The binder, a nanobody, covered a largely helical surface of a phosphopantetheine binding protein from Actinomycetes, where nonpolar side chains lay alongside acidic and other polar ones.

Target sequence: MWDEQFEELLRRYLPFLSPEDPIEGDTRLRDFGLDSLGMVELLAQLEAAYDVRFVDDALTLETFETPDVLWKTLQSFK

Starting binder sequence: QVQLVESGGALVQPGGSLRLSCAASGFTFSVGIMRWYRQAPGKEREWVAGILLSINRPSYEDSVKGRFTISRDDARNTVYLQMNSLKPEDTAVYYCAKITIDEDLNWKTYWGQGTQVTVSS

Co-folded model of the target and the binder:
Amino acid sequence: MWDEQFEELLRRYLPFLSPEDPIEGDTRLRDFGLDSLGMVELLAQLEAAYDVRFVDDALTLETFETPDVLWKTLQSFK
Amino acid sequence: QVQLVESGGALVQPGGSLRLSCAASGFTFSVGIMRWYRQAPGKEREWVAGILLSINRPSYEDSVKGRFTISRDDARNTVYLQMNSLKPEDTAVYYCAKITIDEDLNWKTYWGQGTQVTVSS
């Protein structure tokens, strides 16, 4: 569903996820170590990589809950 | 309460330089993203530059790369936008914004009131 660039960036901010484990669309990112600092840094990295700017309405905890929600939100800005 | 105050806007001639300041108060400065936006009359607000404070990583819109530089002074809780080689199309109200997550895990975006930059002969 998402591309390799997205998955690579996402794994940088999931310290509790083993390299062998797959990331699923419903993986609860906070359960694998995505914290508040990680969310802000991941936001900035995604914005740079995909040349988009998240609007205020998209900046919610729900947006960063799972890869599916985050990817869908990111695609809505293209 | 968190406040952002822009200053440094002025009238300058084409080719000139200005340094804008965005002074922040009411929160820890080292966390979050600081951004500069601008809005010309009758146009949509556009992103100009940003900086990820935790790793000091700046980014720029293509039209300002090489001319504008974002920097910071953590002791003063201030972010700067150095604007060189100014052009008439840079004329706009410049806004700073901060994006952060508060202690209750809520995302927050704070905006300043803006500072006018006019580039005209």

Residues were numbered sequentially along each chain, without an antibody numbering scheme. All structures and outcomes were computational predictions, untested by experiment.

In the binder's first binding loop, CDR1, I33 rested on target V40, L43 and A44, and R35 formed a salt bridge with target E47. In CDR2, L52 lay against target E41 and A44, while S54 and R57 made hydrogen bonds to target E41 and Q45, respectively. I99, I101, L105, W107 and T109 of CDR3 covered a mostly nonpolar patch, and framework residue W47 met target R53. Each trial was made on the running best, initially this starting design.

## Trial 1: I101W

After I101W, the binder showed a large predicted loss in affinity relative to the running best. The isoleucine had fitted against target S36, M39 and V40, whereas the variant could not be placed with confidence. The much larger indole ring may have lacked room against this helix.

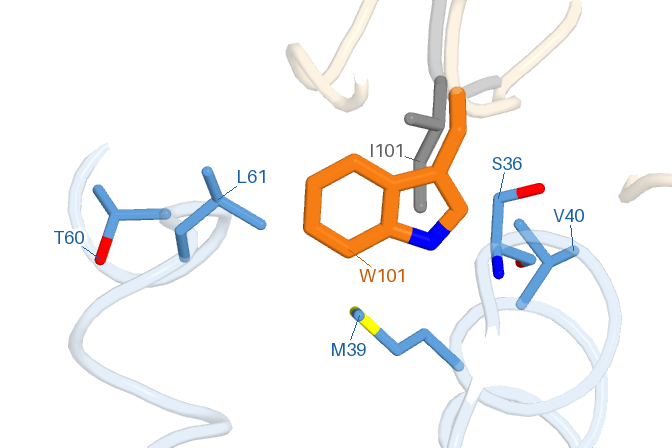
Binder I101W near target S36, M39 and V40, with the old side chain in gray, the new one in orange and target residues in blue. Only one of the repeated predictions is pictured each time, with dashes for its possible hydrogen bonds; only those that persist from model to model count as bonds in the text.

## Trial 2: W107Y

Carrying W107Y, the design was predicted to be a weaker binder than the running best. The tryptophan had contacted target M39, V40, L43, L59, T60 and F64 and made a hydrogen bond to the T60 backbone. No reliable pose emerged with tyrosine, whose smaller ring probably could not reproduce that combination.

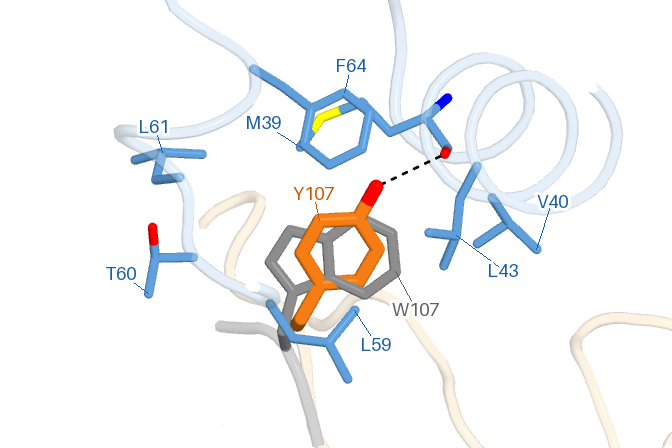
Binder W107Y among target M39, V40, L43, L59, T60 and F64.

## Trial 3: I99Y

After I99Y, the binder was expected to hold the target more loosely than the running best did. I99 had leaned on L59 in a target loop. The variant's placement was uncertain, but a long, hydroxyl-tipped ring plausibly suited this nonpolar contact less well than a compact aliphatic group.

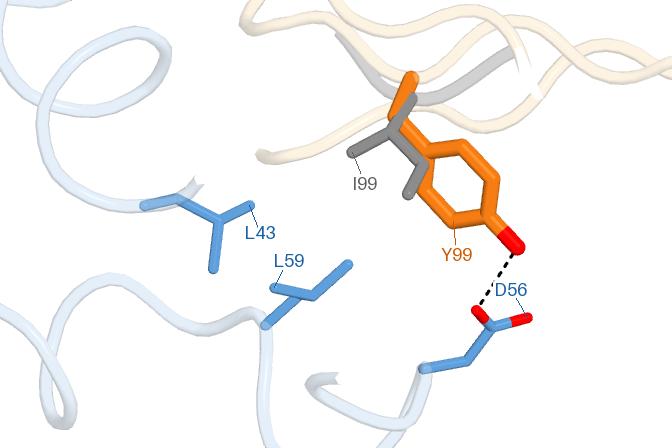
Binder I99Y beside target L43, D56 and L59.

## Trial 4: S54T/L105V

The paired replacement S54T/L105V brought a computed loss in affinity relative to the running best. Binder S54 had hydrogen-bonded to target E41, and binder L105 had touched target L61. Threonine's extra methyl group might have crowded the former site, or the shorter valine fallen short of the latter. With no dependable pose and both changes made together, the cause remained open.

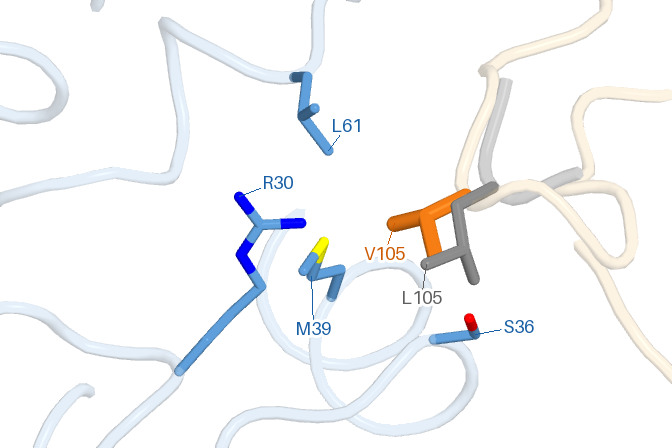
Binder L105V near target R30, S36, M39 and L61.

## Trial 5: V31F

Carrying V31F, the design was modelled as a stronger binder than the running best. The valine in CDR1 had made no lasting contact, whereas phenylalanine reached target S36, L37 and V40. Its ring probably buried nonpolar helical surface that valine had left uncovered. The replacement was carried forward.

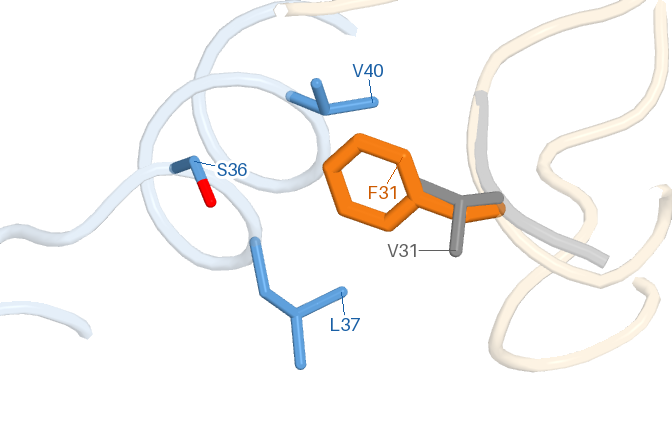
Binder V31F beside target S36, L37 and V40.

## Trial 6: L105I

After L105I, the binder was predicted to hold the target about as tightly as the running best did. Both isomers lay against target L61, suggesting that this contact tolerated different branching when size and nonpolar character were preserved. The running best kept L105.

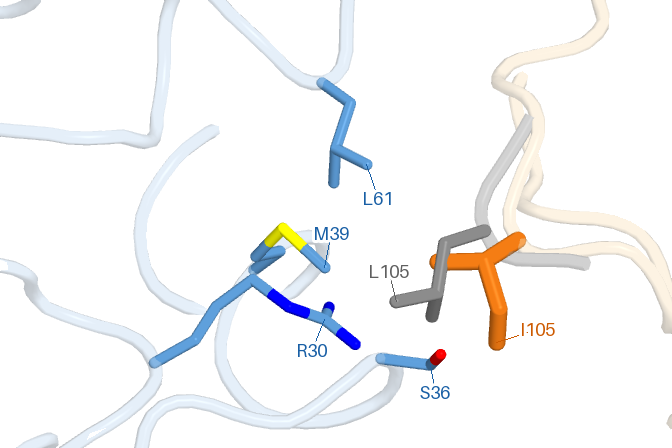
Binder L105I near target S36, M39 and L61.

## Trial 7: W107L

W107L led to a steep fall in predicted affinity from the running best, and the variant had no trustworthy pose. Leucine remained hydrophobic but had no side-chain donor for the target T60 backbone, and was probably too small to span the patch around target M39, L43 and F64.

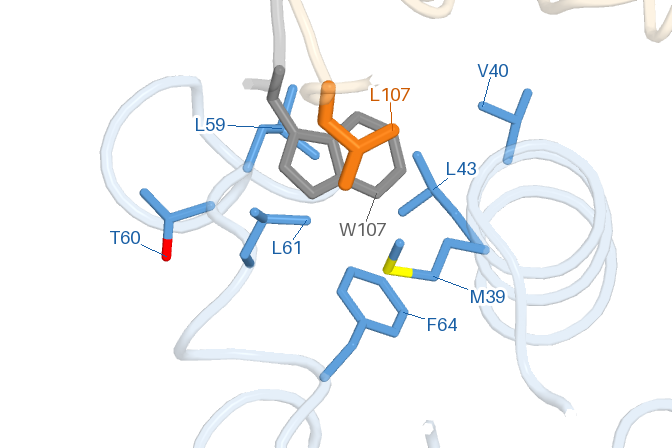
Binder W107L among target M39, L43, L59, T60 and F64.

## Trial 8: L52I

With L52I, the design was computed to be a far weaker binder than the running best. Leucine had sat against target E41 and A44, and the contacts of isoleucine could not be established. Branching nearer the backbone may have disturbed a close fit between CDR2 and the helix, although the same exchange had been tolerated at binder position 105.

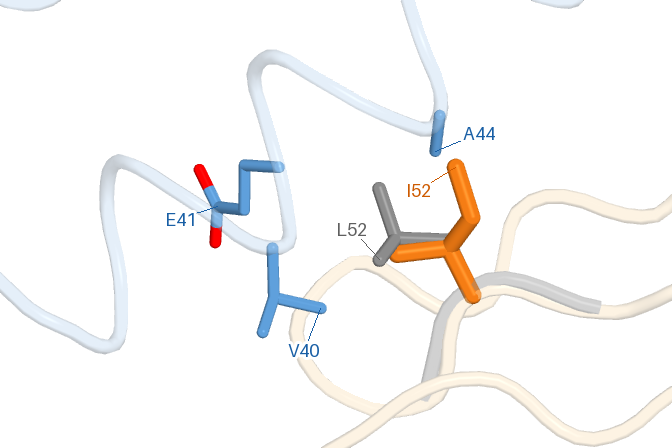
Binder L52I near target V40, E41 and A44, with the variant superimposed on the earlier design's pose.

## Trial 9: I101Y

After I101Y, the binder was expected to grip the target much more loosely than the running best did. Isoleucine's fit against target S36, M39 and V40 gave way to an uncertain placement. Together with I101W, this suggested a space too confined for a large aromatic ring.

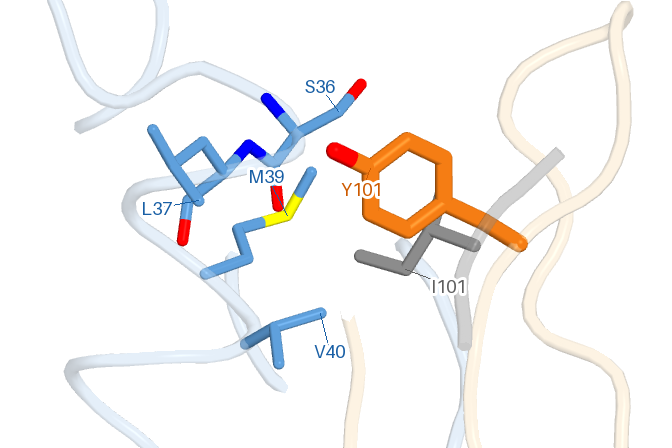
Binder I101Y beside target S36, L37, M39 and V40.

## Trial 10: S30D/R57E

After S30D/R57E, the binder showed a predicted gain in affinity over the running best. Position 30 in CDR1 had no persistent target contact before or after. In CDR2, glutamate preserved arginine's hydrogen bond to target Q45, whose amide can both donate and accept. The contacts therefore did not explain the gain, and neither replacement could be credited alone. Both were carried forward.

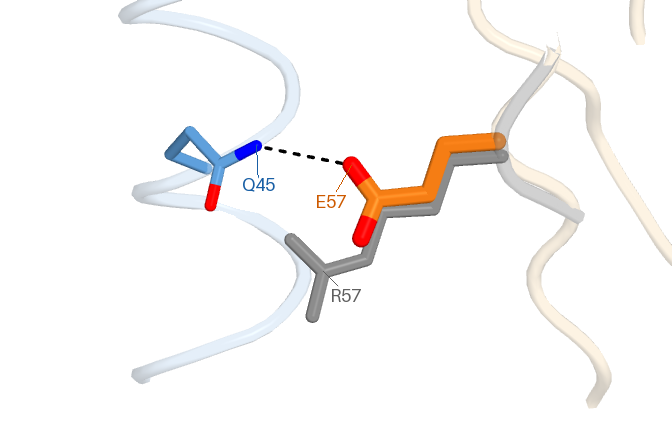
Binder R57E beside target Q45.

## Trial 11: W107Q

Carrying W107Q, the design was modelled as a much weaker binder than the running best, and no convincing pose was found. Glutamine could in principle donate a hydrogen bond to the target T60 backbone, but offered little nonpolar surface to target L43, L59 and F64. Along with tyrosine and leucine, it suggested that the site favored the whole indole ring.

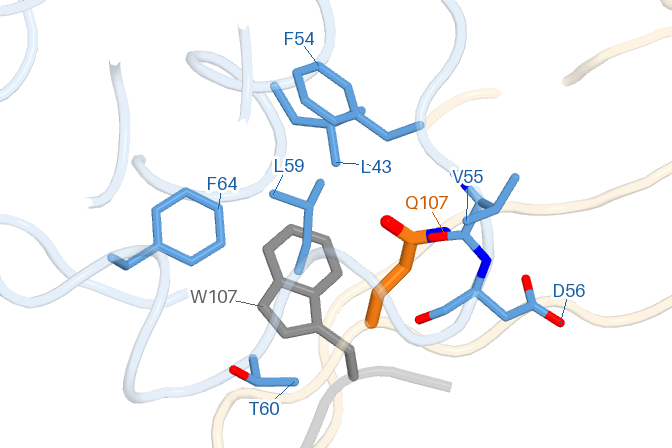
Binder W107Q near target L43, D56, L59, T60 and F64.

## Trial 12: L52R

After L52R, the binder was predicted to hold the target far more loosely than the running best did. Leucine had by then covered target V40, E41 and A44. Arginine kept the A44 contact and formed a salt bridge with E41, but left V40, and binder E57 lost its hydrogen bond to target Q45. The charge pair apparently could not compensate for the disrupted fit.

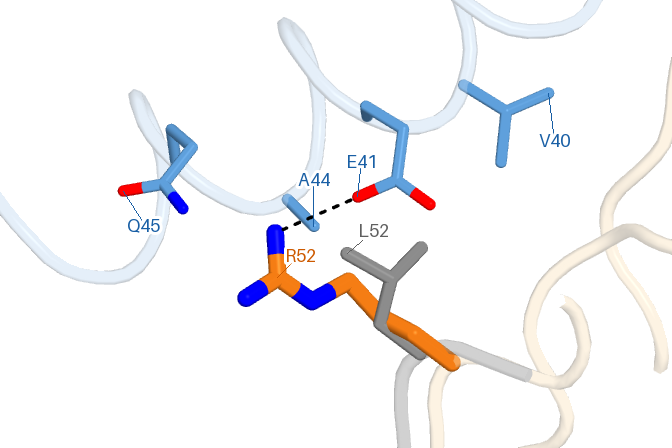
Binder L52R beside target V40, E41, A44 and Q45.

## Trial 13: G32M/I101S

G32M/I101S produced a large computed loss in affinity relative to the running best. In CDR1, methionine only grazed target V40, as glycine had. Binder S101 kept target S36 but gave up M39 and V40. Elsewhere, binder F31 left target V40, and binder W107 lost its hydrogen bond to target T60. Binder L105 moved from target L61 to R30 and D35, while binder D104 gained a backbone hydrogen bond with target R30. The small, polar serine may have let CDR3 shift, although a contribution from methionine could not be excluded.

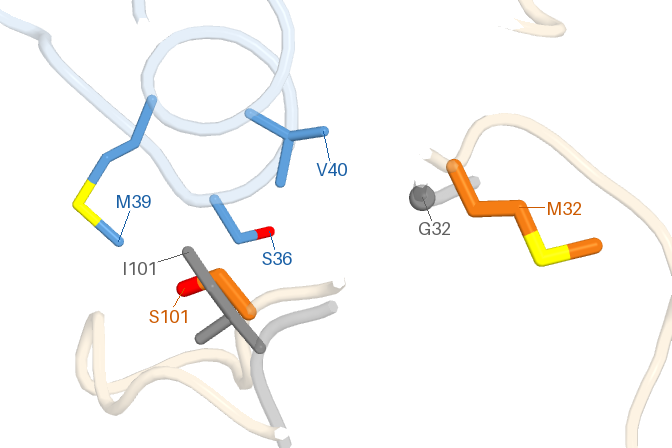
Binder G32M/I101S near target S36, M39 and V40.

## Trial 14: F31N/I99W

Carrying F31N/I99W, the design was expected to be a far weaker binder than the running best. Asparagine retained target L37 but lost S36 and V40, while tryptophan added target F54 and V55 to the L59 contact. Binder W107 lost both its packing and its hydrogen bond with target T60, and binder L105 exchanged target L61 for S36. Reduced coverage by CDR1, crowding within CDR3, or both could have been responsible.

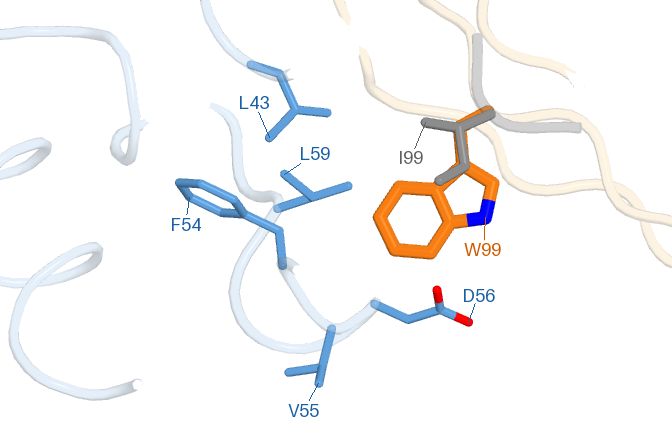
Binder I99W near target F54, V55 and L59.

## Trial 15: S54G

After S54G, the binder's predicted hold on the target was looser than that of the running best. Serine had packed against target E41 and hydrogen-bonded to it, whereas glycine scarcely reached it. Binder W107 also lost its hydrogen bond to target T60, and binder T109 its packing on target D56. Removing the side chain may thus have unsettled the interface beyond CDR2.

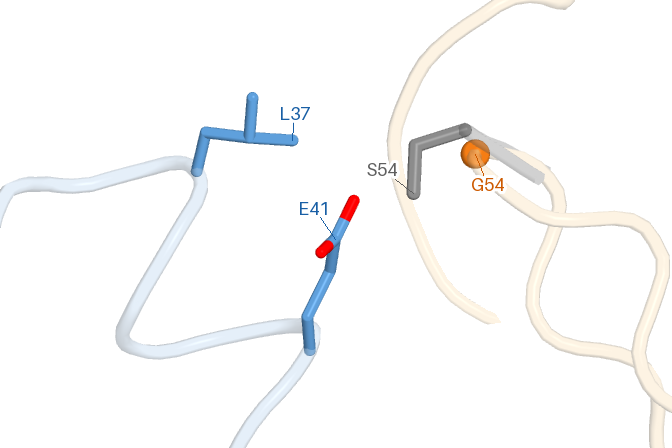
Binder S54G near target L37 and E41.

## Trial 16: I55R

After I55R, the binder showed a modelled gain in affinity over the running best. The isoleucine in CDR2 had only brushed target E41 and Q45, whereas arginine lay against E41 and formed a salt bridge with it. Unlike L52R, this replacement added a charge pair without sacrificing established packing, which probably accounted for the difference. It was retained.

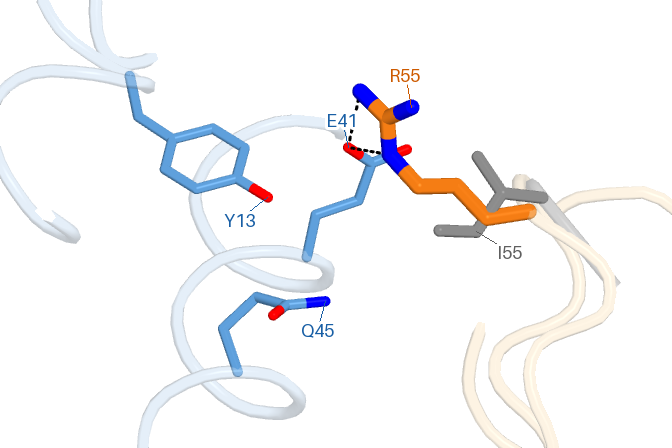
Binder I55R near target Y13, E41 and Q45.

## The resulting interface

The best design overall carried S30D/V31F/I55R/R57E. It had a confidently modelled interface and was predicted to bind far more strongly than the starting design.

Final binder sequence: QVQLVESGGALVQPGGSLRLSCAASGFTFDFGIMRWYRQAPGKEREWVAGILLSRNEPSYEDSVKGRFTISRDDARNTVYLQMNSLKPEDTAVYYCAKITIDEDLNWKTYWGQGTQVTVSS

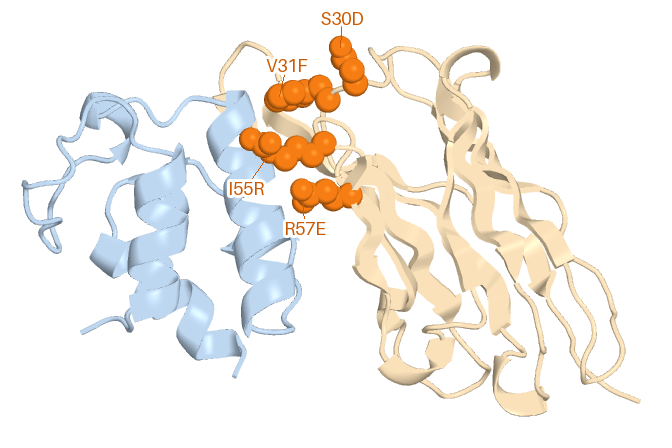
The whole final complex, with the target in pale blue, the binder in pale orange and side chains differing from the start as orange spheres.

The predictions favored closely fitted nonpolar side chains over the target surface around M39, V40, L43 and L59. In CDR3, this meant tryptophan at 107, combining broad packing with a hydrogen bond to the target T60 backbone, compact isoleucines at 99 and 101, and leucine or isoleucine at 105. Binder F31 extended the coverage to target L37, and leucine was preferred at binder position 52.

Among polar contacts, the predictions favored binder S54 and R55 as partners for target E41. Binder E57, facing target Q45, was supported only in combination with D30. Binder I33, R35, W47 and T109 also contacted the target in the final design but were never varied.

The predictions disfavored large aromatics at binder positions 99 and 101, smaller substitutes at 107, isoleucine or arginine at 52, and glycine at 54. New contacts were favored where a position had previously done little, and disfavored where they came at the expense of existing packing and hydrogen bonds.